Interviewer: The target is large ribosomal subunit protein uL11 from Methanococcoides burtonii.

Target sequence: MASVVEALIPGGKANPGPPLGPALGPLGVNIKDVIEKINEKTKDYNGMQVPVKVIVNDDKSVEIEVGTPPTSALILKELNIEKGSGESGTVVVGNLEIAQVAKIARMKKDDILSYSLKAAIKEVMGTCVPMGVTIENLDPRECQKAVDEGKFDESLTAEAW

Starting minibinder: GPSFEERLRAMEQKAEAEFEEYFQEIREEFFEQYGLKNAEDYQEFKEKYRQEWMDEYRKFFLREEQQ

A model of the two together, with the target as the first chain:
């Protein structure tokens, strides 16, 4: 029977300490090797909290499944800040360009059931609302409407999805 | 065969030995990764880590005994 360990780790910076070290100890795997595999698979996340699932099979082989970070964490990283607004909707803590929103949408691709980049972008903009983040110096809800009206189409053309 | 208490004690002895060996292998990484500056910080971290390690072994042991 396979054993599964789930953890939220800083991408590329998982370490042999808690919570992974103790969780993996009883499973009889080489903990340092598992940590290295996690870090290799999550290196592009640069410390963002990333959900991982460590699957230890009966033959002691290890499979690593990497989830995607929360959208809010990706927004914070893009703005290079530690946290969003503490006062929902009233304090602006940062501004994103539409290209940065599209970048975040592409990183969330596996979690977004949208057939279009525009729909995915509007989901990211929805997360900006409680965080106090503007897009193109507009309120996120106004920016979602602008996307529907095609006002950013030139900026979004030729994007692979 | 050995009693539940005997099996538990044997598991705890094994887990303690494995913790000491593993922690010794990686102790320099803890100084750098966790910013440990002196012997007191190191011992406090080691003790906290050991307790988490032992807790996970006990949880695993109990699950296996109930199957």
């Amino acid at each position: 029977m396979a054993s599964v360990v789930e953890a939220l780790i800083p991408g590329g910076k998982a370490n042999p300490g808690p919570p992974l070290g103790p969780a993996l100890g009883p499973l009889g795997v080489n903990i340092k090797d598992v940590i290295e595999k996690i870090n290799e698979k999550t290196k592009d996340y640069n410390g963002m909290q990333v959900p991982v699932k460590v699957i230890v099979n009966d033959d002691k082989s290890v499979e690593i499944e990497v989830g995607t970070p929360p959208t809010s964490a990706l927004i914070l990283k893009e703005l290079n800040i530690e946290k969003g607004s503490g006062e929902s909707g009233t304090v602006v803590v940062g501004n994103l360009e539409i290209a940065q929103v599209a970048k975040i949408a592409r990183m969330k691709k596996d979690d977004i059931l949208s057939y279009s980049l525009k729909a995915a972008i509007k989901e990211v903009m929805g997360t900006c609302v409680p965080m106090g983040v503007t897009i193109e110096n507009l309120d996120p809800r106004e920016c979602q409407k602008a996307v529907d009206e095609g006002k950013f189409d030139e900026s979004l053309t030729a994007e692979a999805w | 065969g050995p009693s539940f208490e005997e099996r538990l004690r044997a598991m705890e002895q094994k887990a303690e030995a494995e913790f000491e060996e593993y922690f010794q292998e990686i102790r320099e990484e803890f100084f750098e990764q966790y910013g440990l500056k002196n012997a007191e910080d190191y011992q406090e971290f080691k003790e906290k880590y050991r307790q988490e390690w032992m807790d996970e072994y006990r949880k695993f042991f109990l699950r296996e005994e109930q199957q």

All structures here are predicted, and the binding outcomes are computed from them, not measured.

What does Y22L/Y57H do to the binder?

Designer: It is predicted to improve binding slightly, and this design becomes the parent. On helix 1, Leu22 loses tyrosine's hydrogen bond to the target's Pro16 backbone and only grazes target Ile31. On helix 2, His57 still lies against target Gly25 and Pro26, without tyrosine's hydrogen bond to the Gly25 backbone. These losses don't explain the gain.

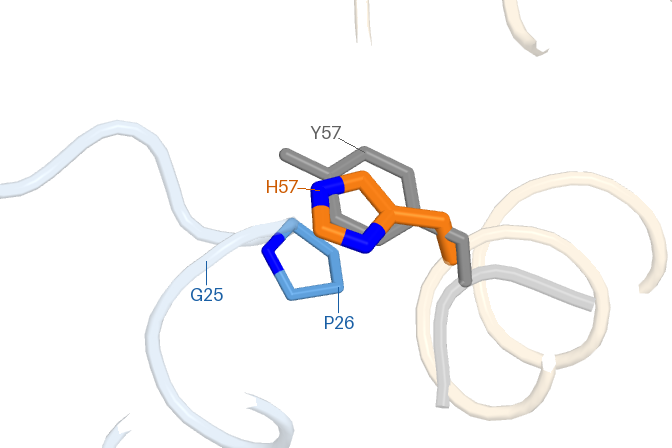
Y57H beside target Gly25 and Pro26, with the old side chain gray, the new one orange and target residues blue. Here and below, any dashes link polar atoms that lie close in one sampled model; the text follows the consensus of the predictions, so the two can differ.

Interviewer: What about H57G?

Designer: It is predicted to bind worse, so His57 stays. Histidine covers Gly25 and Pro26 on a target helix, whereas glycine just brushes Pro26. Removing the side chain probably leaves that surface uncovered, and glycine may also loosen the binder's helix.

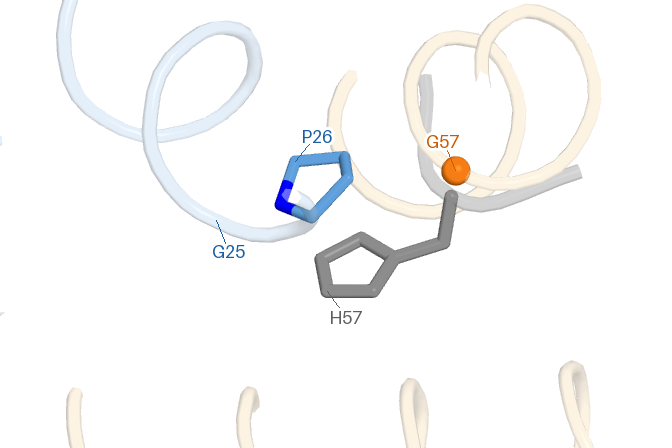
H57G beside target Gly25 and Pro26.

Interviewer: How does F30N/Y34D fare on helix 1?

Designer: Predicted binding is about the same, and the parent stays. Phe30 touches the target's loop at Pro16 and Gly17, while Tyr34 hydrogen-bonds to its Asn15 and Pro18 backbone. Neither smaller, polar replacement keeps a lasting contact, so the contacts don't account for this tolerance.

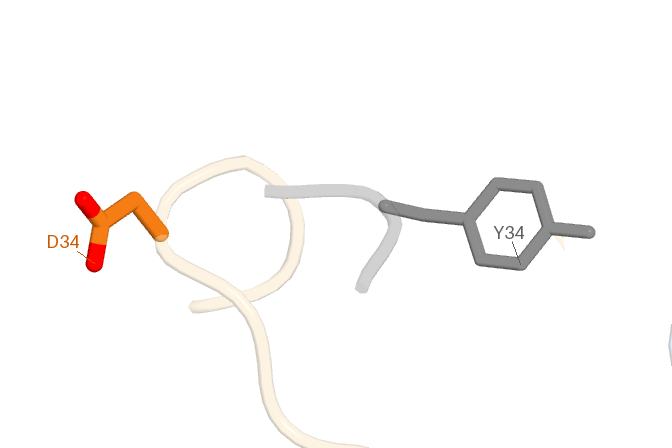
Y34D, with the old binder overlaid on the new pose and no target residue near enough to draw.

Interviewer: And E56L, on helix 2?

Designer: It probably comes out behind in the prediction and is dropped. Both side chains touch target Pro22, but other contacts shift, and binder Tyr34 loses its hydrogen bond to target Asn15. Any penalty may be indirect.

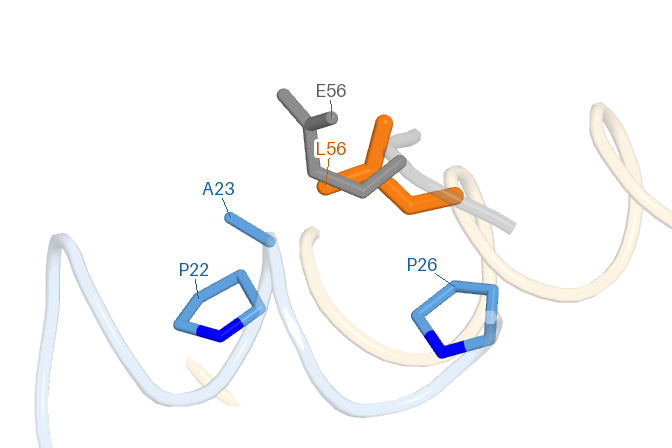
E56L near target Pro22, Ala23 and Pro26.

Interviewer: What happens with E52M/E56A?

Designer: It comes out level in the prediction, so both glutamates stay. Met52 retains contact with target Pro18 and Pro22, and Ala56 with Pro22. Proline rings are nonpolar, which may be why neither charge seems necessary.

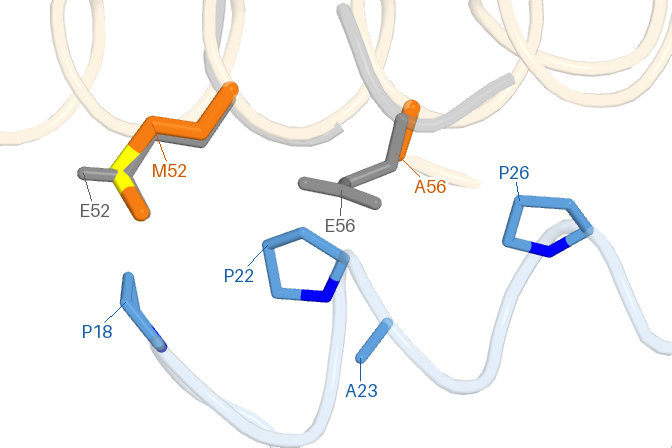
E52M/E56A with target Pro18, Pro22, Ala23 and Pro26.

Interviewer: What does H57I do?

Designer: It is predicted to bind far more weakly and is discarded. With histidine this position rests on target Gly25 and Pro26; with isoleucine the binder cannot be placed reliably. A side chain branching near the backbone may fit poorly against that helix, but there are no dependable new contacts to confirm this.

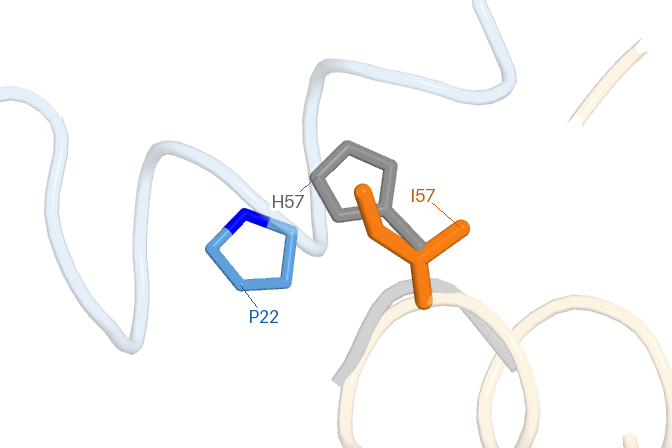
H57I near target Pro22, with the old binder overlaid on the new pose.

Interviewer: And I26Y, on helix 1?

Designer: This design is predicted to bind better and becomes the parent. Like isoleucine, Tyr26 touches target Pro16, but its aromatic face may suit the proline ring better. Elsewhere, binder Glu25 reaches target Lys32, binder Tyr49 settles against Pro16, and binder Gln33 hydrogen-bonds to the target's Lys13 backbone.

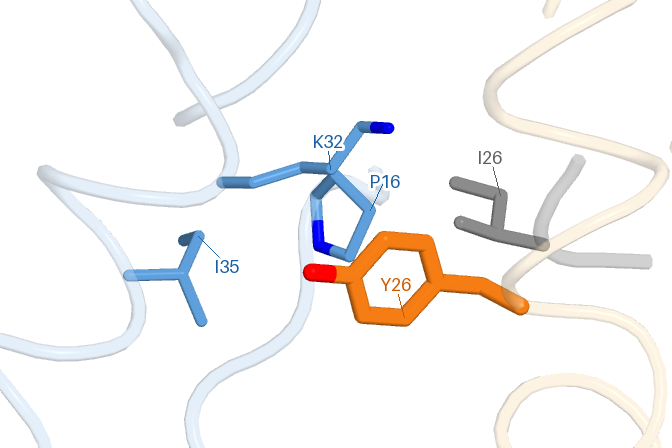
I26Y with target Pro16, Lys32 and Ile35.

Interviewer: How about Y49I, on helix 2?

Designer: Predicted binding hardly changes, and the parent stays. Tyr49 spans target Pro16, Gly17, Pro18 and Pro22 and hydrogen-bonds to the Pro16 backbone, while isoleucine reaches only Pro18. Binder Leu22 gains contact with target Pro16, Ile31 and Lys32, perhaps compensating.

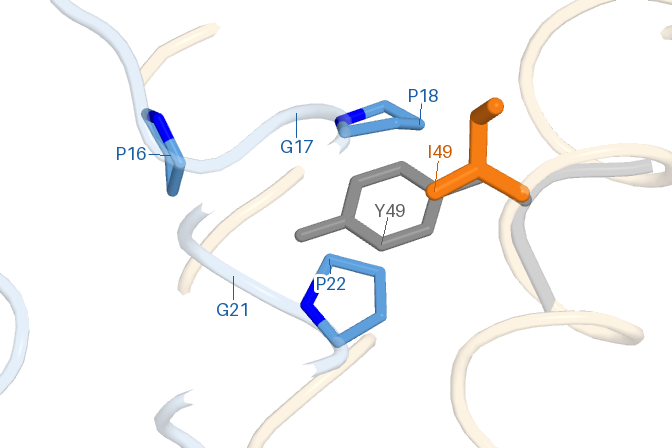
Y49I with target Pro16, Gly17, Pro18, Gly21 and Pro22.

Interviewer: What comes of F30H/Y49D?

Designer: The pair is predicted to impair binding and isn't kept. His30 retains target Asn15 but loses phenylalanine's contacts with Pro16 and Gly17. Asp49 keeps only Pro18 from tyrosine's broad footprint. More polar side chains may suit this proline-rich loop poorly, though neither mutation can be blamed alone.

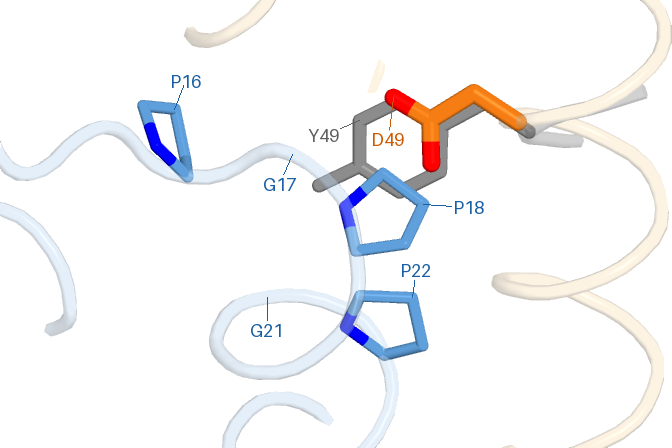
Y49D with target Pro16, Gly17, Pro18, Gly21 and Pro22.

Interviewer: And W53F?

Designer: It is predicted to bind about as well, so Trp53 remains. The smaller ring loses target Gly25 but still meets Gly21, Pro22 and Ile31. Glycines leave the target's backbone exposed, and either flat ring seems able to cover enough of it.

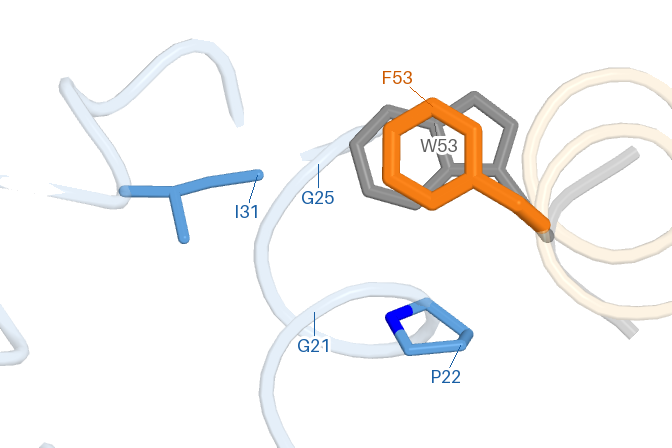
W53F with target Gly21, Pro22, Gly25 and Ile31.

Interviewer: What about E18F/F60H, with a mutation on each helix?

Designer: The prediction is essentially unchanged, and neither carries forward. Phe18 leans on target Ile31, which glutamate only skims. His60 keeps phenylalanine's contact with target Pro26 but loses Leu27. The effects may cancel, or both may be small.

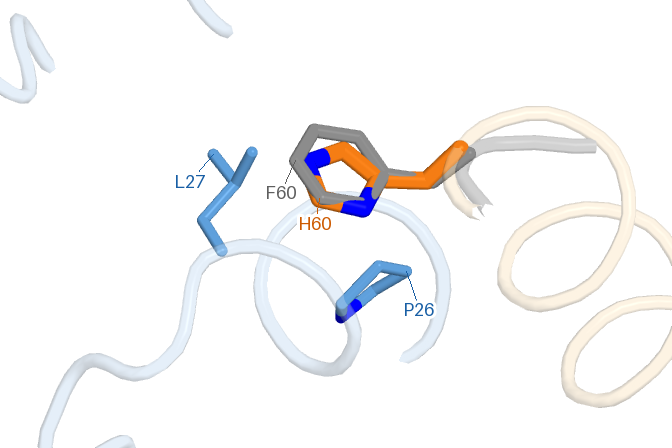
F60H beside target Pro26 and Leu27.

Interviewer: How does Y49T fare?

Designer: It comes out ahead in the prediction and becomes the parent. Threonine touches only target Pro18, giving up tyrosine's wider contacts and backbone hydrogen bond. Binder Leu22 now meets target Pro16, and binder Gln33 rests against target Lys13. A smaller residue may let the binder settle differently, but isoleucine also touches only Pro18 without a gain, so the contacts don't fully explain threonine's advantage.

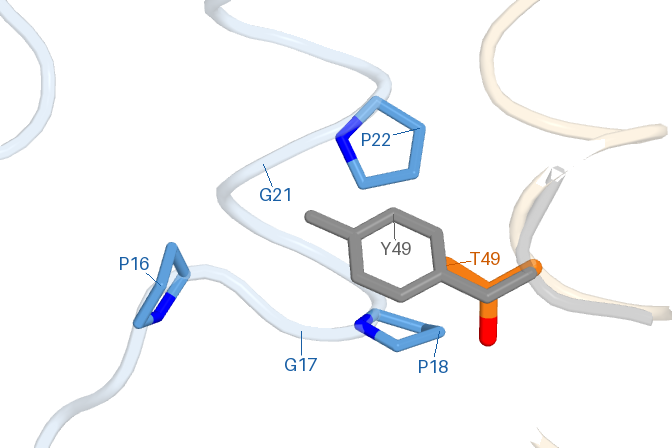
Y49T with target Pro16, Gly17, Pro18, Gly21 and Pro22.

Interviewer: What does E52M do alone?

Designer: It leaves predicted binding much the same, and Glu52 stays. In this parent glutamate touches only target Pro22. Methionine adds Pro18, but the extra nonpolar contact brings no evident benefit.

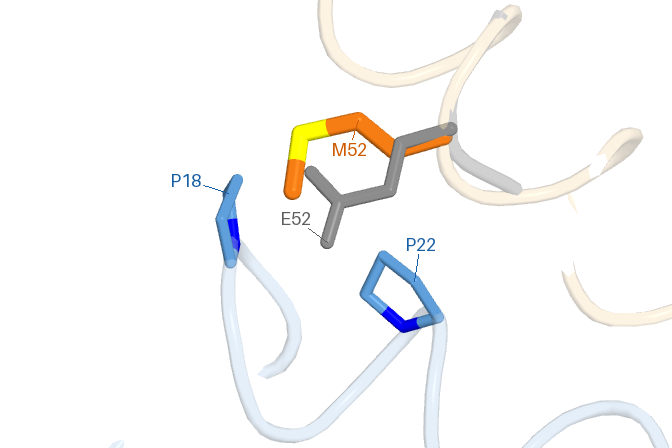
E52M beside target Pro18 and Pro22.

Interviewer: And F23M, on helix 1?

Designer: It roughly ties with the parent in the prediction and isn't adopted. Phe23 has no consistent target contact, and methionine only grazes target Pro16, suggesting a peripheral position.

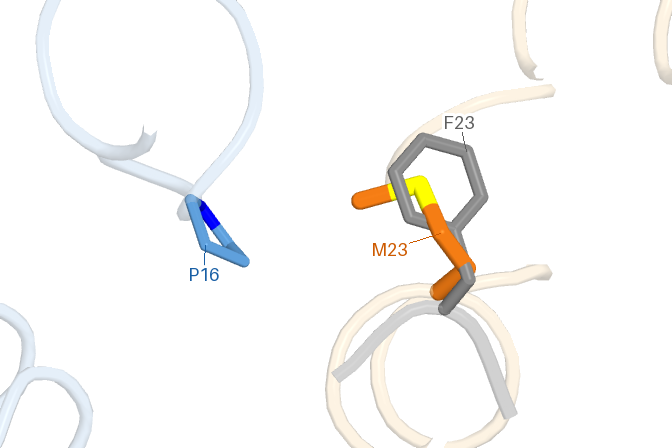
F23M near target Pro16.

Interviewer: What happens with W53M/E56Y?

Designer: This design is predicted to bind more weakly, so the parent stands. Met53 keeps target Gly21 and Pro22 but loses tryptophan's reach to Gly25 and Ile31. Tyr56 extends beyond glutamate's contact with target Pro22 to Ala23 and Pro26. Losing the ring at 53 may outweigh that, but neither mutation is tested alone.

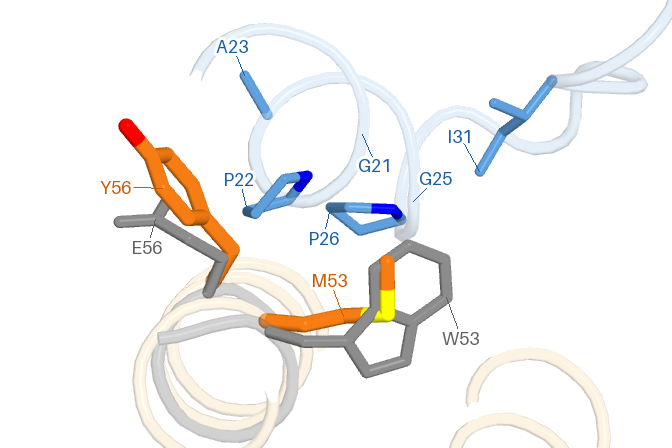
W53M/E56Y with target Gly21, Pro22, Ala23, Gly25, Pro26 and Ile31.

Interviewer: How about L22I?

Designer: There is little predicted difference, and Leu22 stays. Leucine contacts target Pro16, Ile31 and Lys32, while isoleucine keeps only Pro16, so the wider reach appears dispensable.

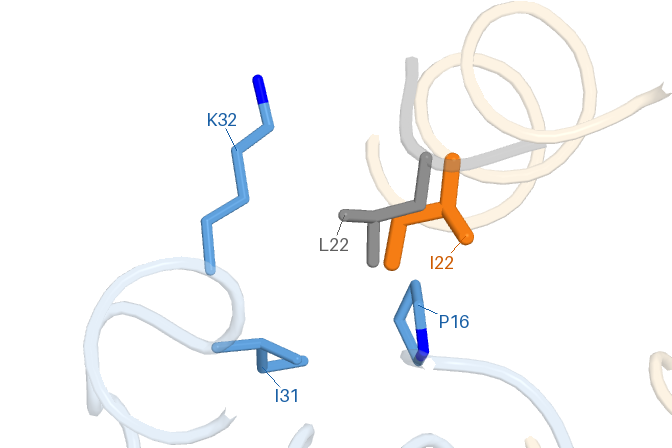
L22I with target Pro16, Ile31 and Lys32.

Interviewer: And the reversion H57Y?

Designer: It is predicted to bind slightly worse, so His57 is retained. Both rings lie on target Gly25 and Pro26, and tyrosine restores the hydrogen bond to the Gly25 backbone. However, binder Trp53 loses target Gly25, and binder Tyr26 loses target Lys32. The larger ring may gain its bond at the expense of fit elsewhere.

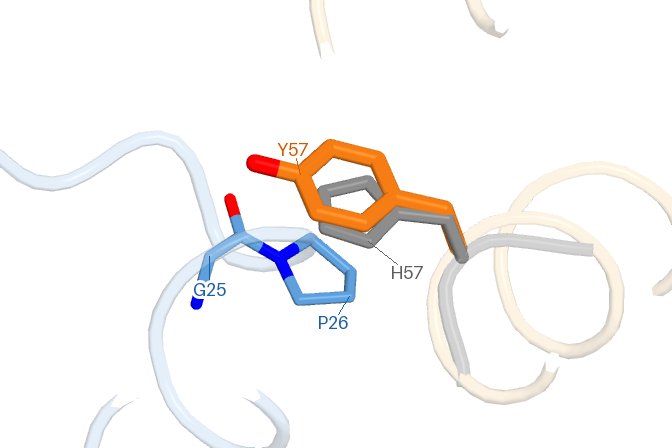
H57Y beside target Gly25 and Pro26.

Interviewer: Which design is best overall?

Designer: The one carrying Y22L/I26Y/Y49T/Y57H. It is predicted to bind far better than the start, with moderate confidence in the modelled interface.

Its sequence is: GPSFEERLRAMEQKAEAEFEELFQEYREEFFEQYGLKNAEDYQEFKEKTRQEWMDEHRKFFLREEQQ

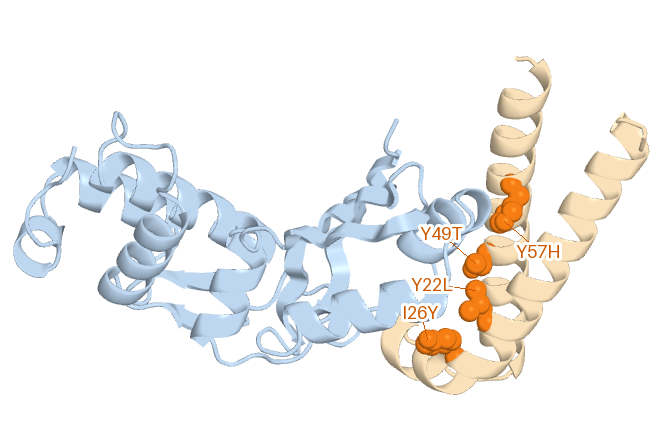
The final complex, with the target pale blue, the binder pale orange and the Y22L/I26Y/Y49T/Y57H side chains as orange spheres.

Interviewer: What does this target want from a binder?

Designer: The predictions favor rings against much of its proline- and glycine-rich surface: binder Tyr26 on target Pro16, tryptophan or phenylalanine at 53 over target Gly21, Pro22 and Ile31, and binder His57 on target Gly25 and Pro26. At 49, beside target Pro18, they prefer the smaller threonine, and at 22 either leucine or isoleucine serves. Binder Phe30 and Tyr34 cover the target's loop and Phe60 its helix, though each is replaceable in some combination.

They disfavor glycine and especially isoleucine at 57, probably leucine at 56, and the pairs F30H/Y49D and W53M/E56Y. Backbone hydrogen bonds alone are a poor guide here, since the best design gives up those made by the starting tyrosines at 22, 49 and 57.